# Tuning a nanobody against a Limnothrix nucleotidyl transferase domain

The target is a polymerase nucleotidyl transferase domain-containing protein from an unclassified Limnothrix, and the sequence used may be just one domain of it. The binder is a 112-residue nanobody.

Target sequence: MPPLPFDVDRLITLCQAHHVCKIGLFGSMARGEATDNSDIDLVVTFDRPTSLLACIALEQALAAALDRPVDLLTEGAISPYLRNDILSELKIIYDANQDSQKLDFVNHEKIQ

Starting nanobody: EVQLVESGGGLVQAGGSLRLSCVASGITIENDYMAWYRQPPGNERDWVATIRGDTTNYADSVKGRFTVSRDNAKNTLYLQMNSLEPEDTATYYCWDSRYQIWGQGTLVTVSS

Computed backbone of the complex, before any changes:
């Protein structure tokens, strides 16, 4: 995966503070097609029940911190029409369950 | 459409055992980050146990007495509860992180 045009460590740190345990990147940035105007498209997993309002708050905090729009989804929020496409291109950039891979930029974990 | 349904609750004497089941429909729970929570009468919903892959974690109050497990073939999460105490009386809820959904709950009453 080519270098990403945003501060990945800052993304991971903010997400961790909001109880995110897994971060997947999709869209143009996952496909290596990002431009200066590309949004950050994320699928996240929380380690505890999280309200819609809390999800929106994290999305807004990420957009502010990374100075570009962020689209933050849980897997359950993905449109059924787009699910297979999004999951097939998903690139895991953080997974708390991975001992030696934490903070690694690119993961090739397959979706089971 | 997408549901978690708990069962197996009931009235049991202190020192007894129960096994709770959480059957998922409309989704496949294999490898999901899932948890059991409980809500004692008049209190907040408390975390009980979590399973992610092969890793399990337990609240201190239930450690050694409760076991969370998953049967992927039956799309079912279990909570085996042994050495039950009156303070274990609560409505027990199953939760799935990926879809951010709860079951309806199953009541466990432990009498002295």
């Amino acid at each position: 995966m080519p270098p990403l045009p945003f501060d990945v460590d800052r993304l991971i740190t903010l997400c961790q503070a909001h109880h995110v345990c897994k971060i997947g990147l999709f869209g143009s940035m996952a496909r290596g097609e990002a431009t200066d105007n590309s949004d950050i498209d994320l699928v996240v997993t929380f380690d505890r029940p999280t309200s819609l309002l809390a999800c929106i708050a994290l999305e807004q905090a990420l957009a502010a911190a990374l100075d570009r729009p962020v689209d933050l989804l849980t897997e359950g929020a993905i449109s059924p029409y787009l699910r297979n496409d999004i999951l097939s291109e998903l690139k895991i950039i953080y997974d708390a369950n991975q001992d030696s891979q934490k903070l690694d930029f690119v993961n090739h974990e397959k979706i089971q | 459409e997408v549901q978690l349904v708990e069962s197996g609750g009931g009235l049991v004497q202190a020192g007894g055992s129960l096994r709770l089941s959480c059957v998922a429909s409309g989704i496949t729970i294999e490898n999901d980050y899932m948890a059991w929570y409980r809500q004692p009468p008049g209190n907040e919903r408390d975390w009980v146990a979590t399973i992610r892959g092969d890793t399990t974690n337990y609240a201190d109050s239930v450690k050694g007495r409760f076991t969370v497990s998953r049967d992927n073939a039956k799309n079912t999460l279990y909570l085996q509860m042994n050495s039950l105490e009156p303070e274990d009386t609560a409505t027990y809820y199953c939760w799935d992180s990926r879809y951010q959904i709860w079951g309806q709950g199953t009541l466990v009453t432990v009498s002295s």

All structures here are computed, as is every verdict on whether a change helps, hurts or preserves binding; nothing is measured. Residues are numbered sequentially along each chain, without an antibody numbering scheme.

The starting design lays CDR3 along the target's Phe46 to Thr50, where a strand runs into a loop. The binder's Trp95 rests against Asp47, Arg48 and Pro49, while its Ser97 and Gln100 hydrogen bond to the backbone of Phe46 and Thr50, respectively. Two framework residues, Tyr37 and Trp102, also lean on the target's Pro49.

At a neighbouring target helix, the binder's Arg98 forms a salt bridge with Glu75 and a backbone hydrogen bond with Gly76, which the binder's Tyr99 also touches. Tyr33 in CDR1 meets the target's Cys21 and Asp47, and Arg52 in CDR2 reaches its Asn97.

Each candidate is built on, and compared with, the best design so far, called the reference. Substitutions are always in the binder.

Candidate 1. Y99S replaces the CDR3 tyrosine that lies against the target's Gly76. The predicted interaction with the target suffers. The variant has no reliable pose, so its contacts are unknown. Glycine leaves the helix backbone exposed, and serine probably cannot cover that surface as a flat ring can.

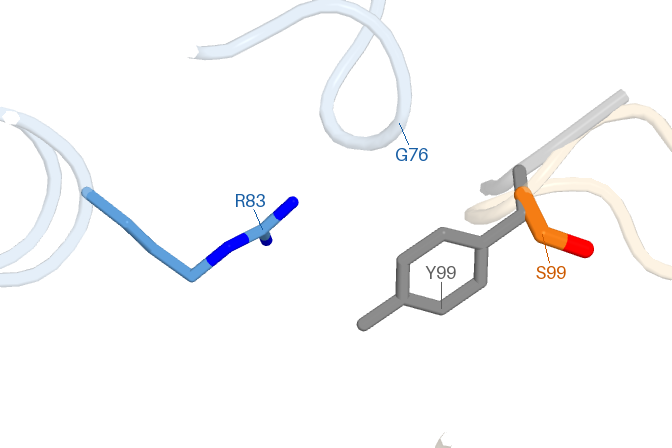
Y99S laid onto the earlier pose near the target's Gly76 and Arg83, with the old side chain gray, the new one orange and target residues blue. These views use one predicted model apiece and draw its polar contacts as dashes; the description keeps to bonds found in a majority of the models.

Candidate 2. R52H changes the CDR2 arginine that touches the target's Asn97. With it in place, the binder is predicted to roughly match the reference. Histidine keeps that contact, the pose shifts, and the binder's Thr55 gains a hydrogen bond to Asn97. Arginine's length and charge seem dispensable here, but the reference stays.

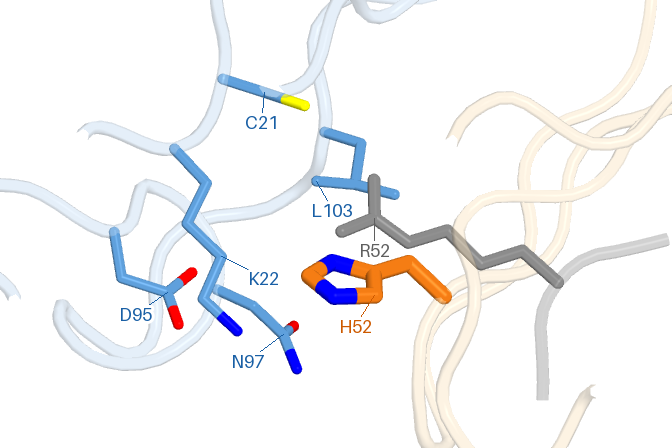
R52H with the target's Cys21, Lys22, Asp95, Asn97 and Leu103.

Candidate 3. R52N puts a small, neutral amide in place of the same arginine beside the target's Asn97. The computed verdict is improved binding, and this becomes the reference. The pose shifts, and Asn52 only grazes Asn97. Its own contacts do not explain the gain, which may come from how the whole nanobody settles.

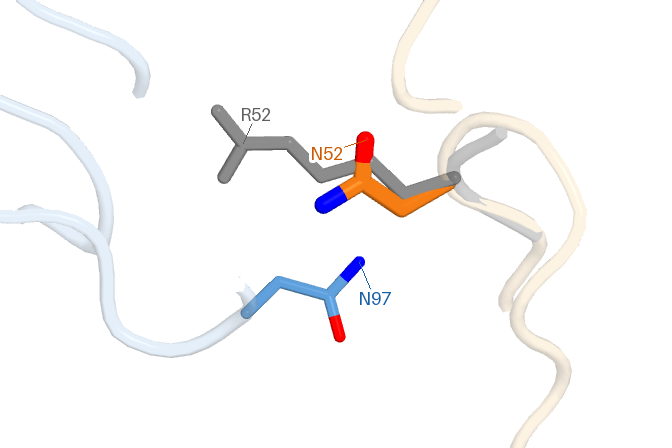
R52N near the target's Asn97, with the old binder laid onto the new pose.

Candidate 4. S97I and R98H arrive together in CDR3. Ser97 hydrogen bonds to the target's Phe46 backbone. Arg98 now rests on Glu75 and keeps its backbone bond to Gly76, but sits near the target's positively charged Arg83. The predicted affinity of the pair falls far below that of the reference. No trustworthy pose emerges, and this candidate alone cannot apportion the blame.

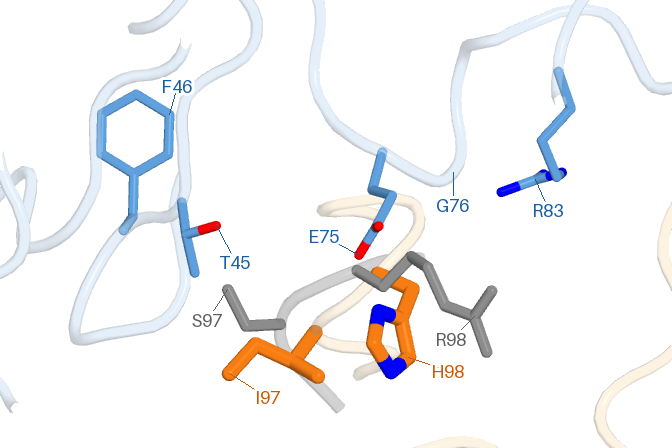
S97I and R98H with the target's Thr45, Phe46, Glu75, Gly76 and Arg83.

Candidate 5. S97I on its own replaces the serine bonded to the target's Phe46 backbone. It renders the binder far less potent in the prediction, and its placement is uncertain. Isoleucine has no hydroxyl and adds branched bulk, probably a poor fit against polar backbone. This substitution could account for the previous loss, leaving the effect of R98H unknown.

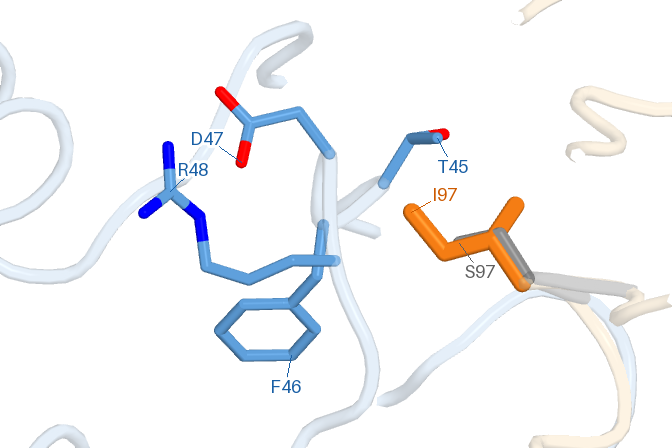
S97I laid onto the earlier pose beside the target's Thr45, Phe46, Asp47 and Arg48.

Candidate 6. W95Y puts a smaller aromatic in place of the tryptophan spanning the target's Asp47, Arg48 and Pro49. The modelled interaction suffers badly, with no dependable pose. A single ring probably cannot cover as much of this loop as tryptophan's fused pair.

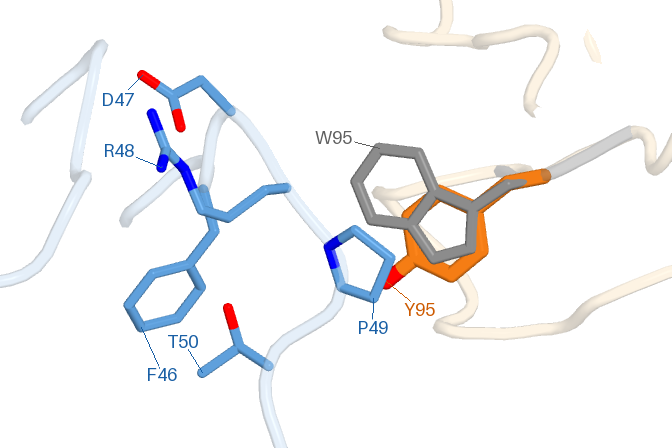
W95Y laid onto the earlier pose along the target's Phe46 to Thr50.

Candidate 7. W95R swaps the same tryptophan, lying over the target's Asp47 to Pro49, for a long, positive side chain. The binder is now expected to underperform the reference by a wide margin, and it cannot be placed reliably. Arginine could in principle pair with Asp47, but both results at this position suggest that a broad, rigid surface matters more.

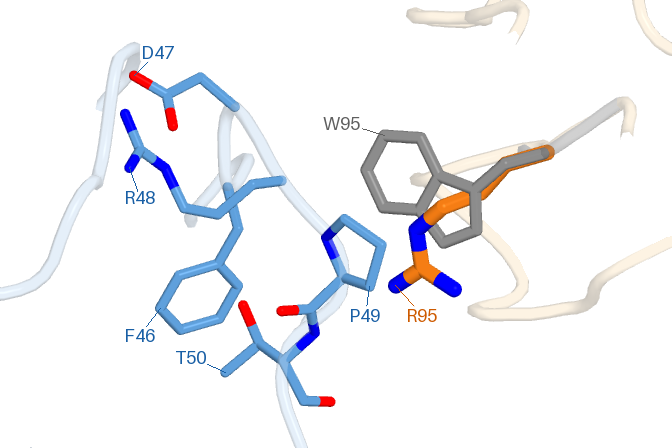
W95R laid onto the earlier pose along the target's Phe46 to Thr50.

Candidate 8. Y33S shortens the CDR1 tyrosine that touches the target's Cys21 and Asp47. Predicted binding is greatly weakened. The pose is too uncertain to read, but serine likely leaves a gap where the ring provided nonpolar contact.

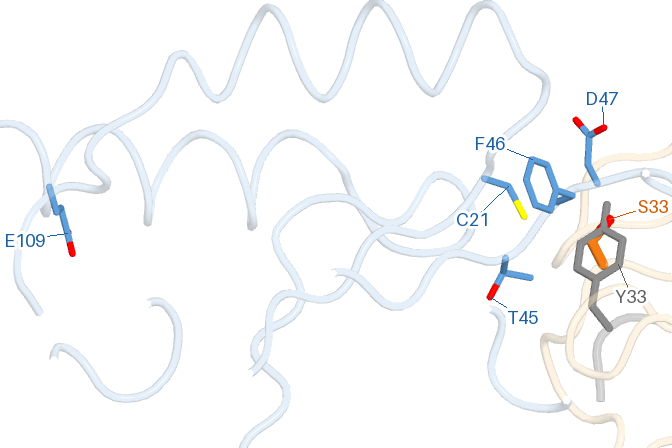
Y33S with the target's Cys21, Thr45, Phe46, Asp47 and Glu109.

Candidate 9. Y33K puts lysine in place of that tyrosine, against the target's Cys21 and Asp47. Its computed affinity trails that of the reference, though by less than serine's. Again no pose is convincing. Lysine's carbon chain may restore some contact, but a positive charge near Asp47 does not seem to make up the difference.

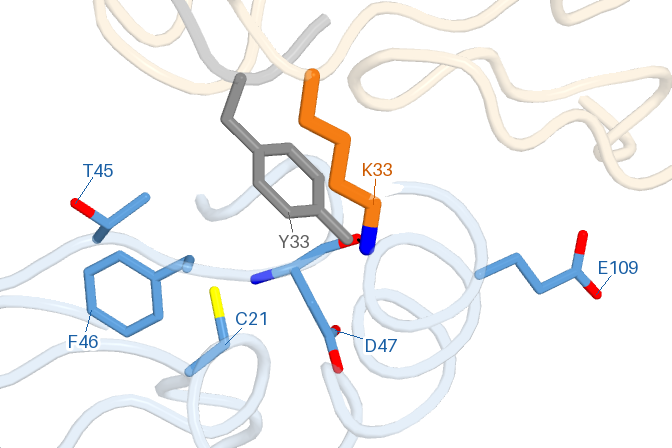
Y33K with the target's Cys21, Thr45, Phe46, Asp47 and Glu109.

Candidate 10. T55S removes a methyl group from the CDR2 threonine, which in the reference hydrogen bonds to the target's Asn97. This is predicted to make the binder less potent, and leaves its pose in doubt. Since serine keeps the hydroxyl, threonine's methyl may help orient that group or add contact of its own.

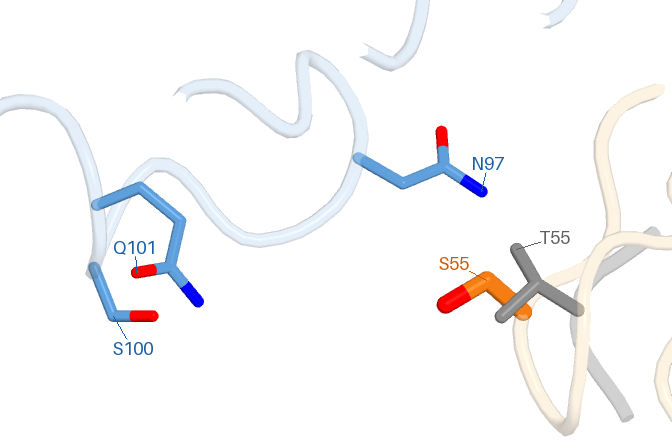
T55S with the target's Asn97, Ser100 and Gln101.

Candidate 11. Y99I exchanges the ring on the target's Gly76 for a branched aliphatic side chain. The predicted interaction suffers severely, and no reliable pose is found. Greasiness alone appears insufficient: like serine, isoleucine lacks a flat face, and its branching may also strain CDR3.

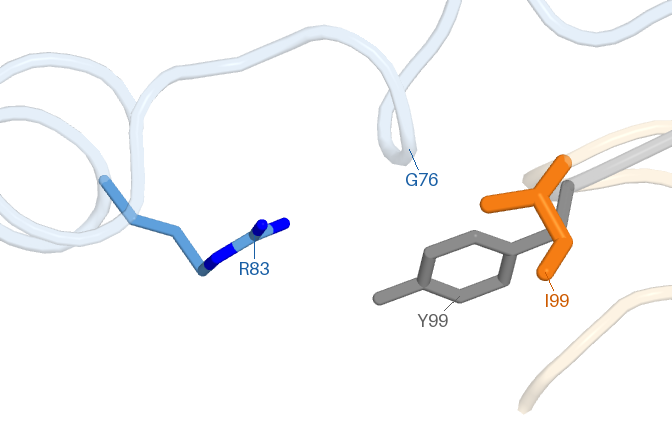
Y99I laid onto the earlier pose near the target's Gly76 and Arg83.

Candidate 12. S97Q offers a longer polar side chain in place of the serine bonded to the target's Phe46 backbone. With it, the binder is predicted to fall well short of the reference, and its position is unresolved. Glutamine can donate hydrogen bonds, so this result and the isoleucine one together suggest a tight site that needs a short donor.

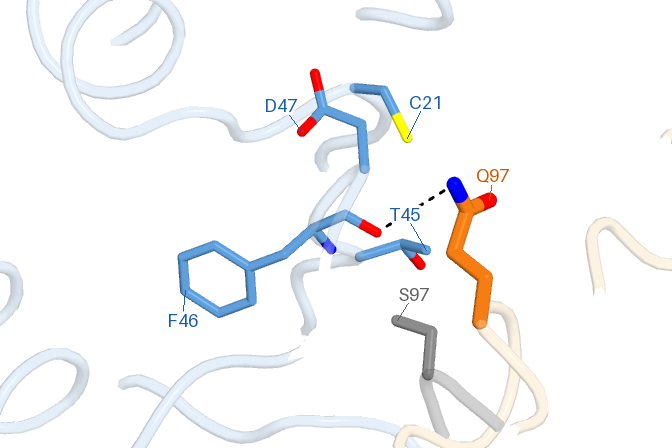
S97Q with the target's Cys21, Thr45, Phe46 and Asp47.

Candidate 13. G53D and R98A are made together. Gly53 in CDR2 has no consistent contact with the target, while Arg98 touches Glu75, bonds to the Gly76 backbone and lies near Arg83. The computed verdict is much stronger binding, and both substitutions enter the reference. Asp53 only brushes the target's Asn97. Ala98 keeps the backbone bond to Gly76 and uses its backbone for another, to Thr74. Relief of repulsion from Arg83 and a closer approach to the helix are plausible reasons, but neither substitution is tested alone, so the credit belongs to the pair.

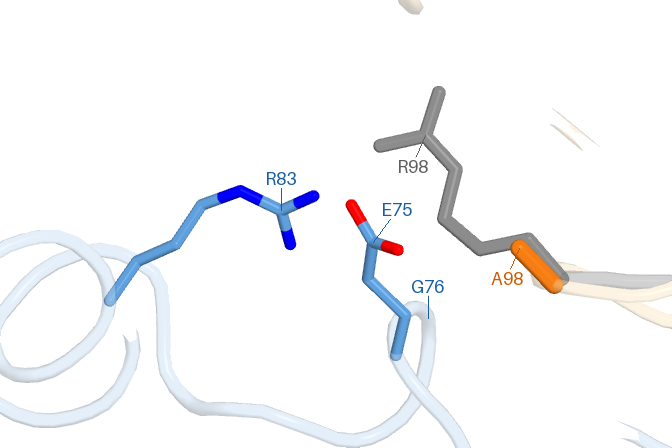
R98A with the target's Glu75, Gly76 and Arg83.

Candidate 14. T55L replaces the threonine that both touches and hydrogen bonds to the target's Asn97. The predicted affinity drops far below that of the reference. Leucine still meets Asn97, and the binder's Asn52 now rests on it too, but the hydrogen bond from position 55 is gone. Taken with the serine result, this suggests that both threonine's hydroxyl and its compact, branched shape matter.

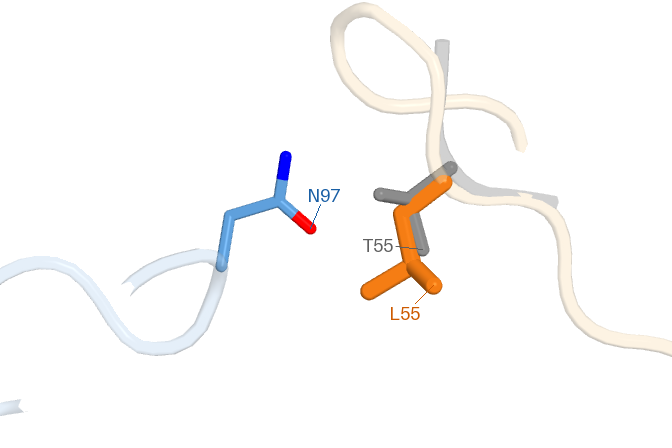
T55L beside the target's Asn97.

Candidate 15. Y33N comes with Q100D. Tyr33 now touches the target's Cys21, Thr45 and Asp47, while Gln100 rests on Thr50 and hydrogen bonds to its backbone. Together they render the binder much less potent in the prediction, with no credible pose. Asparagine offers little nonpolar surface, and aspartate is shorter than glutamine and cannot normally donate a hydrogen bond. Either or both could be responsible.

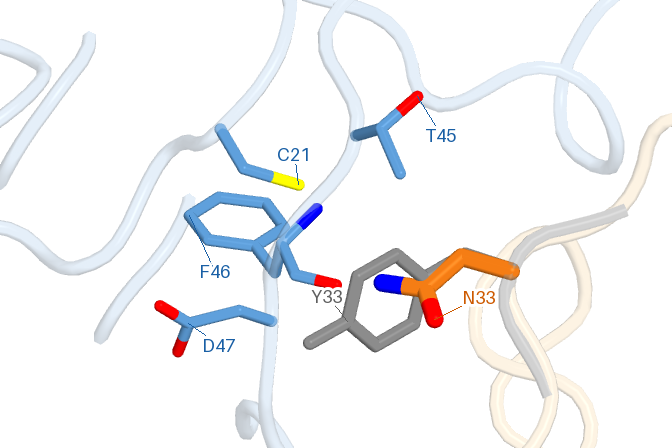
Y33N laid onto the earlier pose near the target's Cys21, Thr45, Phe46 and Asp47.

Candidate 16. Y33L puts an aliphatic side chain in place of the ring touching the target's Cys21, Thr45 and Asp47. The modelled interaction benefits, and this becomes the reference. Leucine keeps the contacts with Thr45 and Asp47 and gives up Cys21. The site seems to favor compact nonpolar bulk, which neither serine nor lysine offers, although those two were tried on an earlier reference.

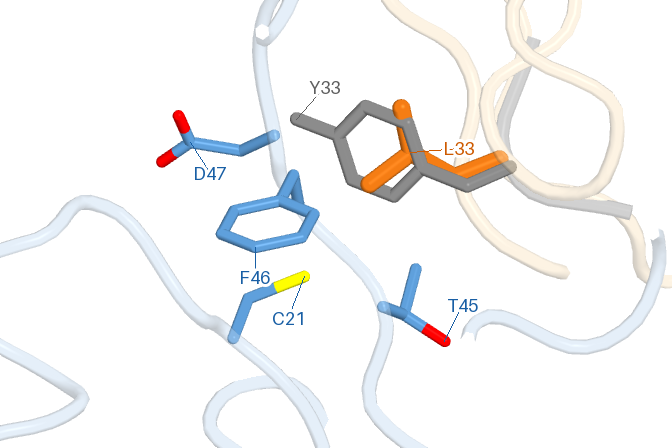
Y33L with the target's Cys21, Thr45, Phe46 and Asp47.

Candidate 17. Y99F removes only the hydroxyl from the tyrosine on the target's Gly76. The binder is predicted to perform about as well as the reference, which stays. Phenylalanine still lies on Gly76, though the binder's Thr55 loses its hydrogen bond to the target's Asn97, for no obvious reason. The ring appears to be what counts at position 99.

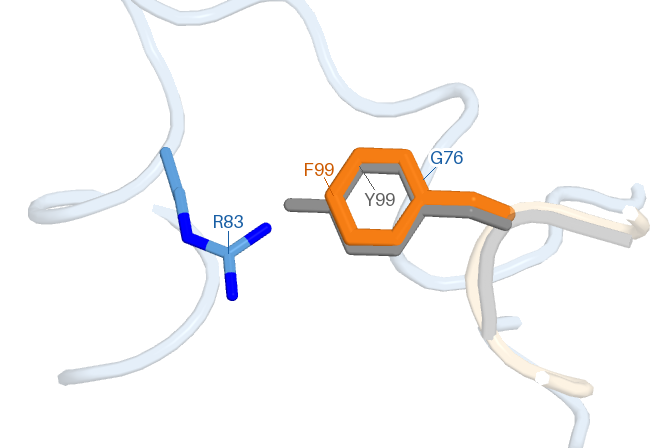
Y99F with the target's Gly76 and Arg83.

The best design overall is candidate 16, carrying Y33L, R52N, G53D and R98A. It is predicted to bind far better than the start, and its modelled interface is confident.

Final nanobody: EVQLVESGGGLVQAGGSLRLSCVASGITIENDLMAWYRQPPGNERDWVATINDDTTNYADSVKGRFTVSRDNAKNTLYLQMNSLEPEDTATYYCWDSAYQIWGQGTLVTVSS

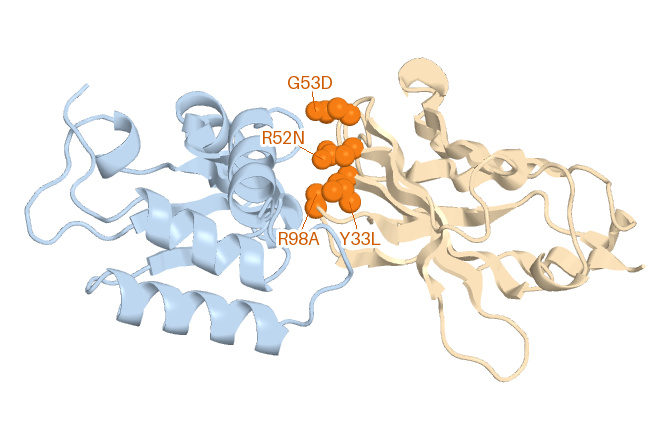
The whole final complex, with the target pale blue, the binder pale orange and the side chains that differ from the start as orange spheres.

For this target, the predictions favor a CDR3 fitted closely to the Phe46 to Thr50 stretch and the helix at Gly76. That means tryptophan at binder position 95 to cover the loop, serine at 97 to bond to the Phe46 backbone, and an aromatic ring at 99 over Gly76. Binder position 98 holds the target's Thr74 and Gly76 through its backbone, and alanine does well there when paired with Asp53. The binder's Gln100 bonds to Thr50, and its Tyr37 and Trp102 rest on Pro49, but none of these three is tested alone.

Outside CDR3, the predictions favor leucine at 33 against the target's Thr45 and Asp47, with asparagine at 52 and threonine at 55, both hydrogen bonded to the target's Asn97 in the final model. They argue against tyrosine or arginine at 95, larger side chains at 97, non-aromatic ones at 99, small polar or positive ones at 33, and serine or leucine at 55. Like charges also deserve caution: the best design no longer sets an arginine at 98 beside the target's Arg83, but the binder's Asp32 sits near the target's Glu75, a possible repulsion that remains untested.